A phenylalanine on one strand of the target lies at the heart of this site, flanked by tryptophans, with aspartates to one side and loops around the rim. The target is a C-type lysozyme inhibitor domain-containing protein from Microvirgula, possibly just one domain of it, and its partner is an 81-residue helical minibinder. Every structure and every effect on binding described here comes from computation rather than measurement.

Target sequence: MTLRPGLLYPALLAALLAAPAAKAAGVDRYRCDNGVRFTVRDMPLDLSGLTRVDLRYRDRHYLLTPVASEQGNRFENAQLVWQWQTDPPGSALFWRGADGEHRFAENCRQIG

Starting binder: ERLSLEEIARFFERMAAAGDDSALAILERLGEGKRPQVRHAFNTYLQLRRLAREGKFSPDNEEARITRKRFRRNLRALLAR

A model of the two together, with the target as the first chain:
């Protein structure tokens, strides 16, 4: 089967109309190899045209800004880096300090 | 009949250059059920759009080069089964 043009448009429109625009606000849970856990929530689009993430770790919230990186998908602020790779899939957490970045969790994957 | 990853990526890059946010809905639909892949594709698309709006979309711009490369990798991950 591949009756693409005429049948896909109505189905796409119906899916968009029925799609739960409200379900996107969920909190994603992560677990790392060393037992570190954290959650990530996507923030609303800001005035700069970016979506930041709210990363919660040990009851503290870190608002992280997406930045361009050769090494992977990277979100950061002054204290914390969350860097995700697509191949192999997984992410890591780093503390930022005056002496550089120090990884404290690796192979962090979404569990829920 | 099948579009290559490169052709699909150039389509989205043209939409970003035009400031066309219908790309976001398309990315979300392509990645339904793949929350991290959607997040990363979404964010790198928005970075491309911002760079285009700021006049920083040329191939010579370092941030644009990195962001296009990252977006294409994110798109590959989003489209993988």
């Amino acid at each position: 089967m591949t009756l693409r043009p005429g049948l896909l448009y109505p189905a796409l429109l119906a899916a968009l109309l029925a799609a739960p625009a409200a379900k996107a606000a969920g909190v994603d849970r992560y677990r790392c190899d060393n037992g570190v856990r954290f959650t990530v929530r996507d923030m609303p689009l800001d005035l700069s045209g970016l979506t930041r993430v709210d990363l919660r770790y040990r009851d503290r919230h870190y608002l992280l800004t997406p930045v361009a990186s050769e090494q992977g998908n990277r979100f950061e602020n002054a204290q914390l880096v969350w860097q995700w790779q697509t191949d192999p899939p997984g992410s890591a957490l780093f503390w930022r300090g005056a002496d550089g970045e120090h990884r404290f969790a690796e192979n962090c994957r979404q569990i829920g | 009949e099948r579009l290559s990853l490169e052709e699909i990526a150039r389509f989205f890059e043209r939409m970003a250059a035009a400031g066309d946010d219908s790309a976001l809905a398309i990315l979300e639909r392509l990645g339904e059920g793949k929350r991290p892949q959607v997040r990363h594709a979404f964010n790198t698309y928005l970075q491309l759009r911002r760079l285009a709006r700021e006049g920083k979309f040329s191939p010579d711009n370092e941030e644009a080069r990195i962001t296009r490369k990252r977006f294409r990798r994110n798109l590959r991950a989003l489209l993988a089964r």

The phenylalanine is the target's Phe75, and the binder's third helix meets it with Arg39, His40 and Asn43. Arg39 also forms salt bridges with target Asp28 and Asp42, while the fourth helix follows the target loop from Ala68 to Asn73. Mutations are always in the binder, and each mutant is compared with the incumbent, the best design so far.

The binder with Asn43Gln, Glu63Asp and Arg65Gln should bind far less avidly than the starting design. Beforehand, Asn43 rests against target Pro66 and Phe75, Glu63 grazes target Ala68, and Arg65 pairs with target Glu70. Glutamine cannot preserve that salt bridge, but the mutant yields no reliable model of the complex, so the cause remains open.

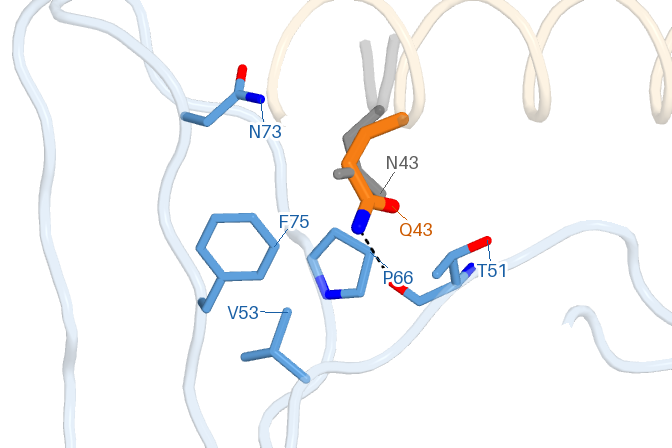
Asn43Gln near target Pro66 and Phe75, with the old side chain in gray, the new one in orange and target residues in blue. The close-ups each come from a single predicted structure, whose polar contacts are dashed; the text goes by what most predictions agree on, which may be fewer bonds.

The Arg73Glu variant is predicted to bind better, and it becomes the incumbent. Either side chain at this fourth-helix position only brushes target Thr86. Nearby, the binder's Arg70 moves its hydrogen bond from the backbone of target Glu70 to that of Ser69 and leaves target Asn73. Reversing a charge on an arginine-rich helix may ease internal repulsion, but the contacts offer no clear explanation.

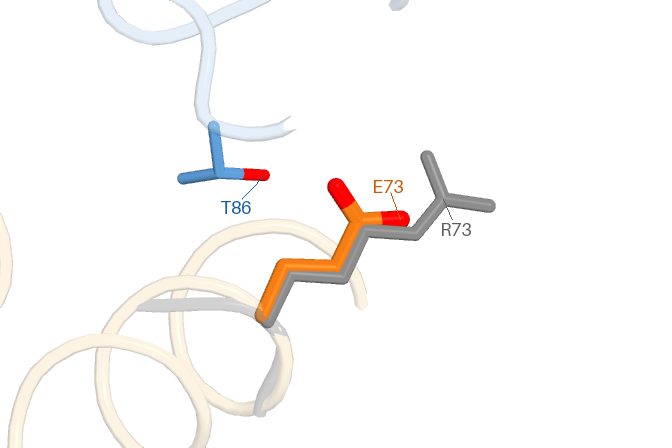
Arg73Glu beside target Thr86, with the old binder laid onto the new pose.

Introduced into the incumbent, Asn43Phe and Thr67Val produce a predicted gain in binding, and both are carried forward. Where asparagine reaches only target Pro66 and Phe75, the phenyl ring also meets Asp42, Thr51, Arg52 and Val53. It appears to fill a largely nonpolar hollow. Val67, like the threonine, hardly reaches target Ala68. The binder's His40 gains hydrogen bonds to target Asn73 and Trp84, and its Arg49 gains one to the backbone of target Gly49, while its Arg35 loses one to target Gly26. The ring is the likelier contributor, though the two mutations arrive together.

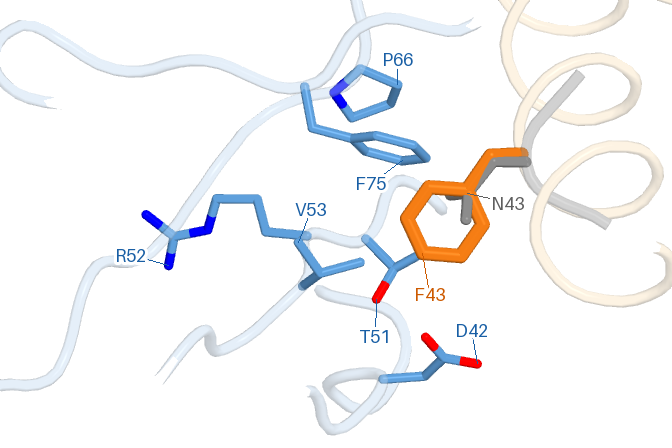
Asn43Phe among target Asp42, Thr51, Arg52, Val53, Pro66 and Phe75.

Modelling Phe11Ile suggests essentially unchanged binding, and the incumbent stays. In the binder's first helix, Phe11 lies against target Tyr9 and Leu13, whereas isoleucine retains only Tyr9. The Leu13 contact seems to be worth little.

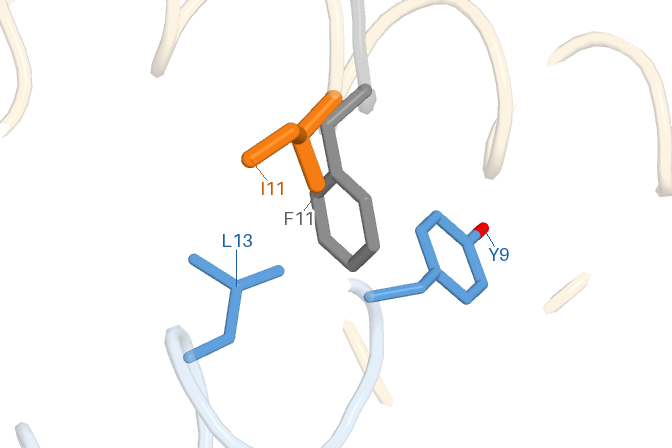
Phe11Ile beside target Tyr9 and Leu13.

Under Phe43Ile, the computed affinity moves sharply downward. Isoleucine keeps target Pro66 and Phe75 but gives up Asp42, Thr51, Arg52 and Val53. Along the same helix, the binder's Arg39, Arg49 and Arg50 lose their contacts with target Trp82, Gly49 and Leu50, respectively. This single mutation isolates position 43 and suggests that hydrophobicity alone is insufficient: the hollow seems to need the reach and flat face of a ring.

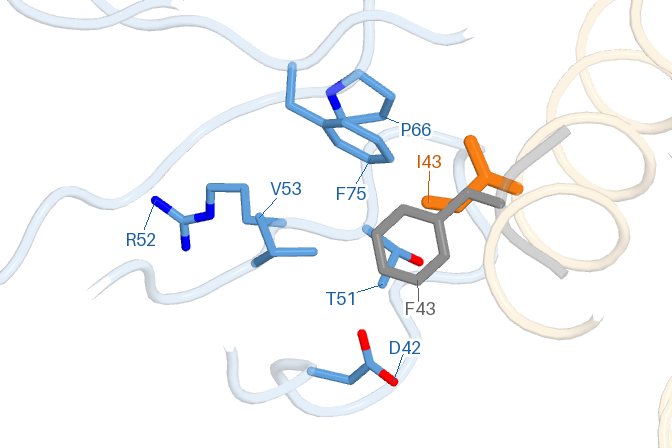
Phe43Ile among target Thr51, Val53, Pro66 and Phe75.

With Glu7Tyr, His40Phe and Arg70Gln, the binder should bind much less avidly than the incumbent. Tyr7 adds only glancing contact with target Tyr9 and Leu12, where glutamate has none that lasts. Phe40 still sits against target Asn73, Phe75 and Trp84 but cannot make histidine's hydrogen bonds. The shorter Gln70 gives up arginine's bond to the backbone of target Ser69 and merely skims the loop. Binder residues 39, 49 and 50 lose the same contacts as in the previous mutant, and no one mutation can be blamed.

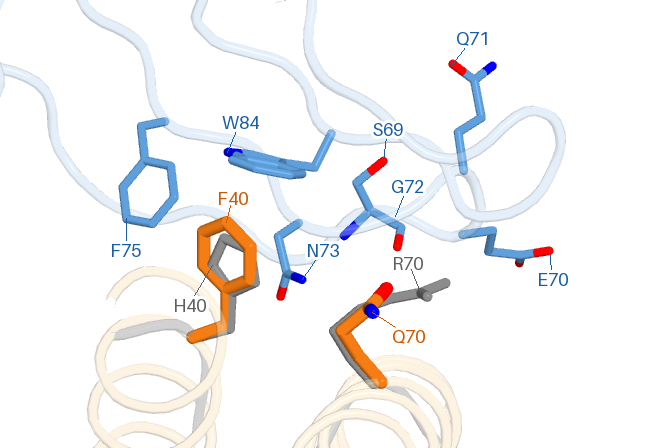
His40Phe and Arg70Gln with target Ser69, Gly72, Asn73, Phe75 and Trp84.

The variant carrying Leu46Ile, Gln47Asn and Arg70Gln is expected to bind worse. In the third helix, Ile46 keeps leucine's contact with target Leu45 and adds Leu50, while the shorter Asn47 draws back from target Pro66. Gln70 again fails to hold the target loop. Its presence in both losing mutants suggests that arginine's length and hydrogen bonding matter here, although neither tests it alone.

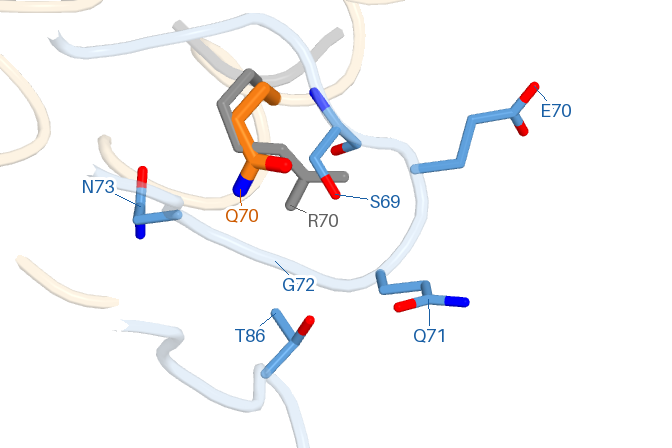
Arg70Gln beside target Ser69, Gly72 and Asn73.

Arg50Asn and Glu63Gly together produce a large predicted loss in binding. The long side chain of the binder's Arg50 lies against target Leu50, which asparagine only just reaches. Gly63 drops a faint contact with target Ala68 and, being so flexible, may weaken the fourth helix. The binder's Phe43 also slips from target Asp42 and Arg52, so the disturbance seems to spread to the center of the site.

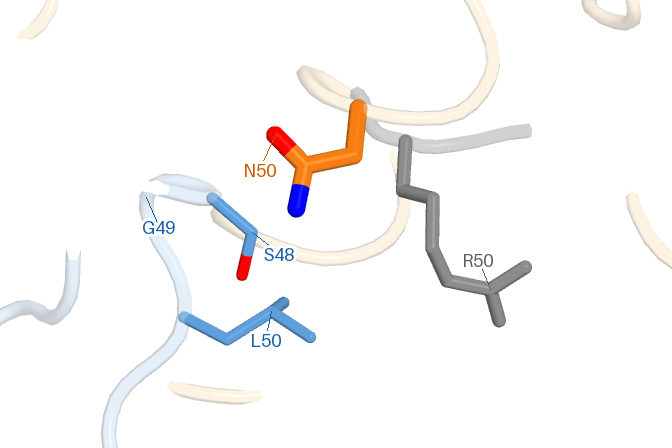
Arg50Asn beside target Ser48, Gly49 and Leu50.

Calculations on Leu3Gln, Arg50Glu and Arg70Trp suggest far poorer binding. In the incumbent, Leu3 lies in a loop near the binder's N terminus and touches target Leu8 and Leu12, while the two arginines hold target loops at Leu50 and Ser69. The mutant removes a nonpolar side chain and two positive charges at once. No dependable pose emerges to show which matters most.

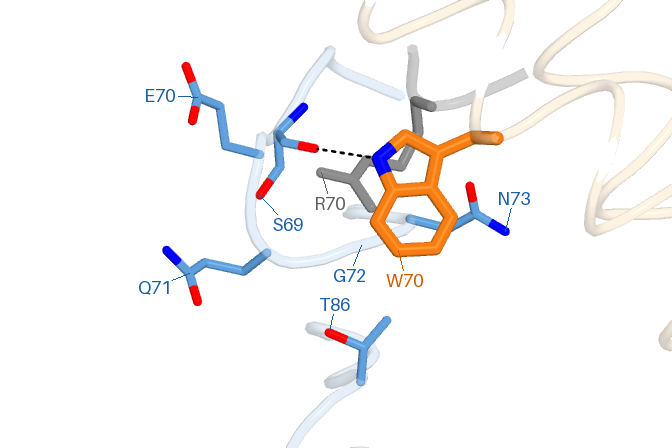
Arg70Trp near the target loop from Ser69 to Asn73.

Under Gln47Leu and Arg49Tyr, the predicted affinity falls steeply. The new leucine keeps target Pro66 and adds target Val67, and the tyrosine trades arginine's hydrogen bond to the backbone of target Gly49 for contact with target Leu47. However, the binder's Pro36 and Arg39 come away from target Trp84 and Trp82, and its His40 loses the bond to Trp84. Extra nonpolar contact at the rim apparently fails to repay a looser hold on the tryptophans.

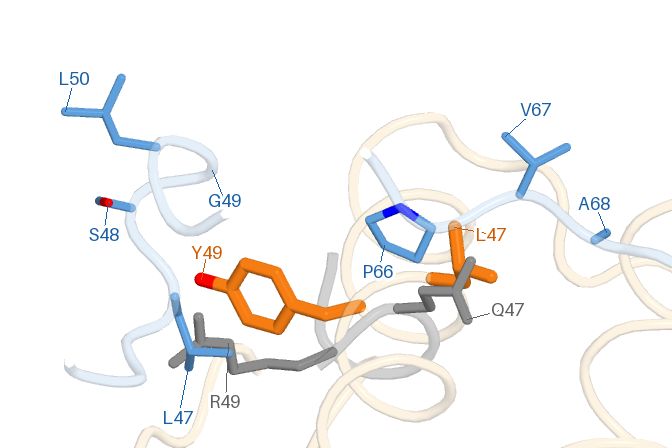
Gln47Leu and Arg49Tyr with target Leu47, Gly49, Pro66 and Val67.

The binder with Leu46Phe, Arg53Tyr and Val67Lys should bind far less avidly than the incumbent. Originally, Leu46 rests on target Leu45, while Arg53 and Val67 lightly touch target Ser48 and Ala68. Two new rings might crowd the third helix against the target's loop, but without a trustworthy model of the complex this is conjecture.

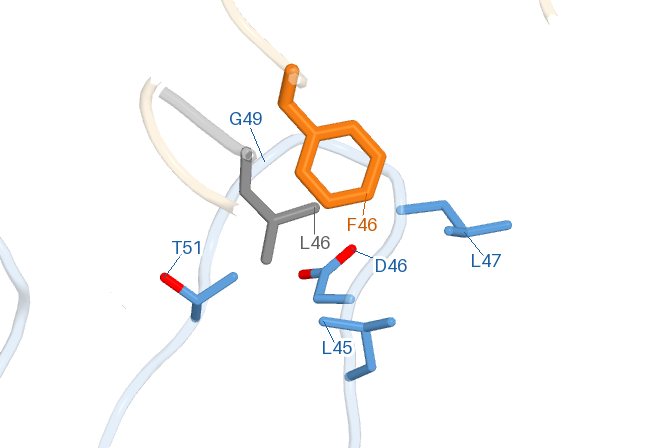
Leu46Phe near target Leu45, Leu47 and Thr51.

The variant with Glu63Pro, Ile66Leu and Lys69Leu is predicted to bind worse. All three lie in the fourth helix. Pro63 and Leu69 lose the slight contacts of their predecessors with target Ala68 and Glu70, and proline can strain a helix. Leu66 meets target Ala68, Ser69 and Glu70 just as isoleucine does, so the contacts reveal little.

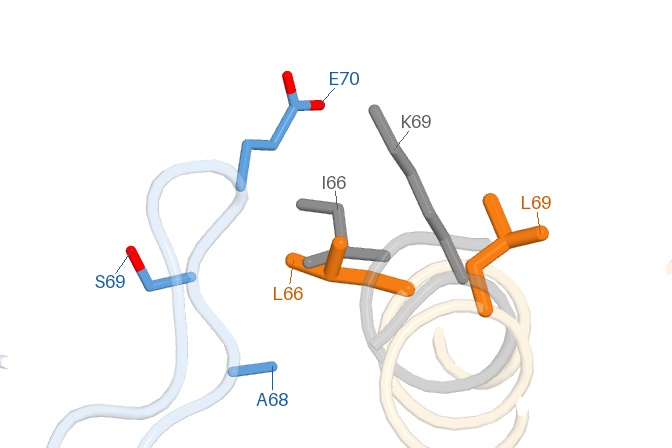
Ile66Leu and Lys69Leu beside target Ala68, Ser69 and Glu70.

Introduced alone, Ile66Leu produces a large loss in computed binding. Leucine again has the same target neighbors, yet elsewhere the binder's Ile26, Phe43 and Arg49 lose contacts with target Leu16, Asp42 and Gly49, respectively. Isoleucine branches nearer the backbone, and that shape may help seat the whole binder. The contacts do not explain why the preceding triple mutant suffers less.

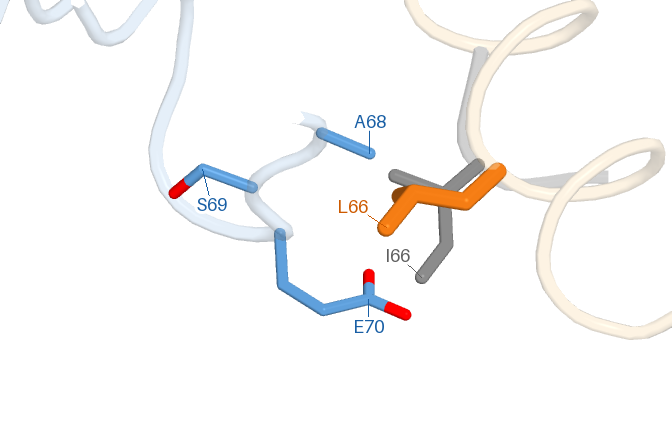
Ile66Leu beside target Ala68, Ser69 and Glu70.

Modelling Phe11Val suggests about the same binding, and the incumbent is retained. The small valine keeps no lasting contact with target Tyr9 or Leu13, while the binder's Val67 settles against target Ala68. Together with the isoleucine mutant, this implies that position 11 contributes little.

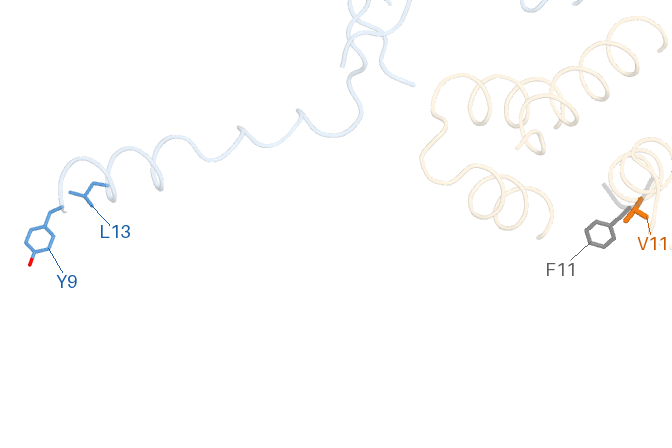
Phe11Val beside target Tyr9 and Leu13.

Under Leu3Asn, Arg35Tyr and Arg39Lys, the predicted affinity drops a long way. Asn3 abandons target Leu8 and Leu12. Tyr35 exchanges arginine's salt bridges to target Asp28 and Asp42 for contact with Gln110. Lys39 keeps its own bridges to those aspartates but lacks arginine's broad, flat tip and no longer lies against target Phe75 and Trp82. The binder shifts on the target, and its His40 leaves Phe75. Weaker pairing with the aspartates is a plausible cause, though the mutations are not separated.

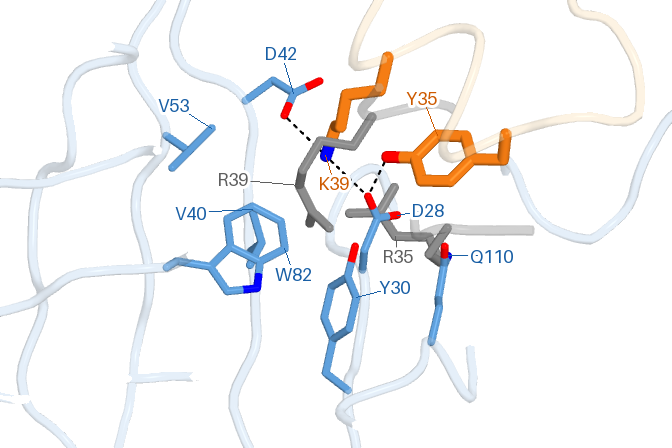
Arg39Lys and Arg35Tyr with target Asp28, Asp42, Trp82 and Gln110.

The binder with His40Leu, Phe42Lys and Phe57Pro should bind more avidly than the incumbent, and all three mutations are kept. Leu40 fits against target Asn73, Phe75 and Trp84 without histidine's hydrogen bonds, so those bonds appear dispensable, and the binder's Arg39 loses its contact with Phe75. Lys42 replaces a ring that grazes target Leu45 and Thr51 with a positive charge just within reach of target Asp42. Position 57 makes no sustained target contact either way, though proline may stiffen its loop. Credit cannot be divided among the three.

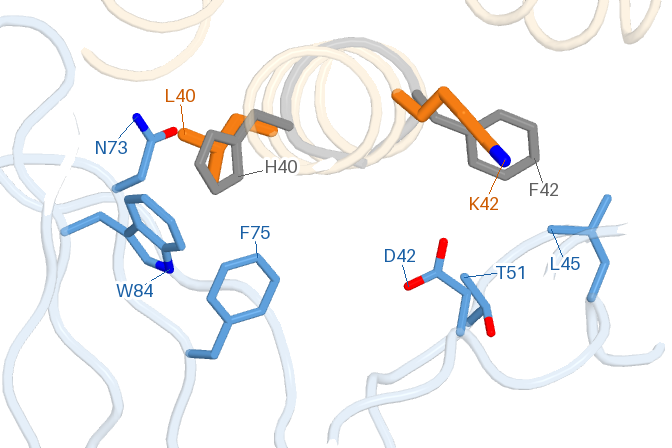
His40Leu and Phe42Lys with target Asp42, Asn73, Phe75 and Trp84.

This mutant is the best design overall. It carries His40Leu, Phe42Lys, Asn43Phe, Phe57Pro, Thr67Val and Arg73Glu, has a confidently modelled interface, and is predicted to bind far better than the starting design.

Final binder: ERLSLEEIARFFERMAAAGDDSALAILERLGEGKRPQVRLAKFTYLQLRRLAREGKPSPDNEEARIVRKRFRENLRALLAR

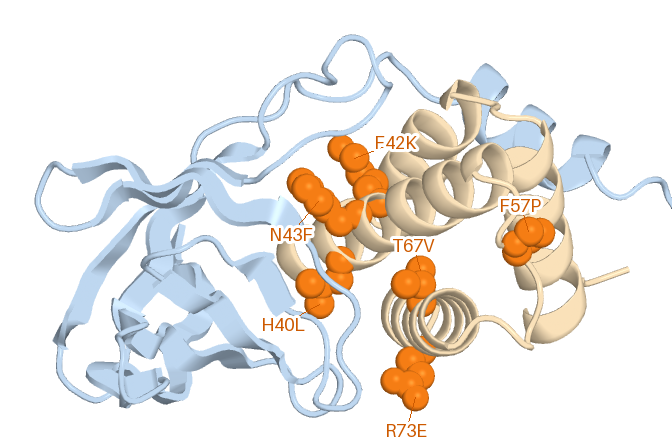
The final complex, with the target in pale blue, the binder in pale orange and the side chains that differ from the start as orange spheres.

The predictions favor a binder whose third helix carries the interface. Position 43 wants an aromatic ring in the hollow lined by target Val53, Pro66 and Phe75. Arginines at 35 and 39 suit target Asp28 and Asp42, and leucine at 40 suits the surface of target Phe75 and Trp84. At the rim, the models favor isoleucine at 66 and arginines at 49, 50 and 70, whose long side chains reach the target's loops, though no arginine in this group or at 35 and 39 is mutated alone. Position 11 tolerates smaller nonpolar residues. The clearest things to avoid are isoleucine at 43 and leucine at 66, each costly by itself in the predictions, followed by combinations that remove the interface arginines or add rim contacts at the expense of the target's tryptophans.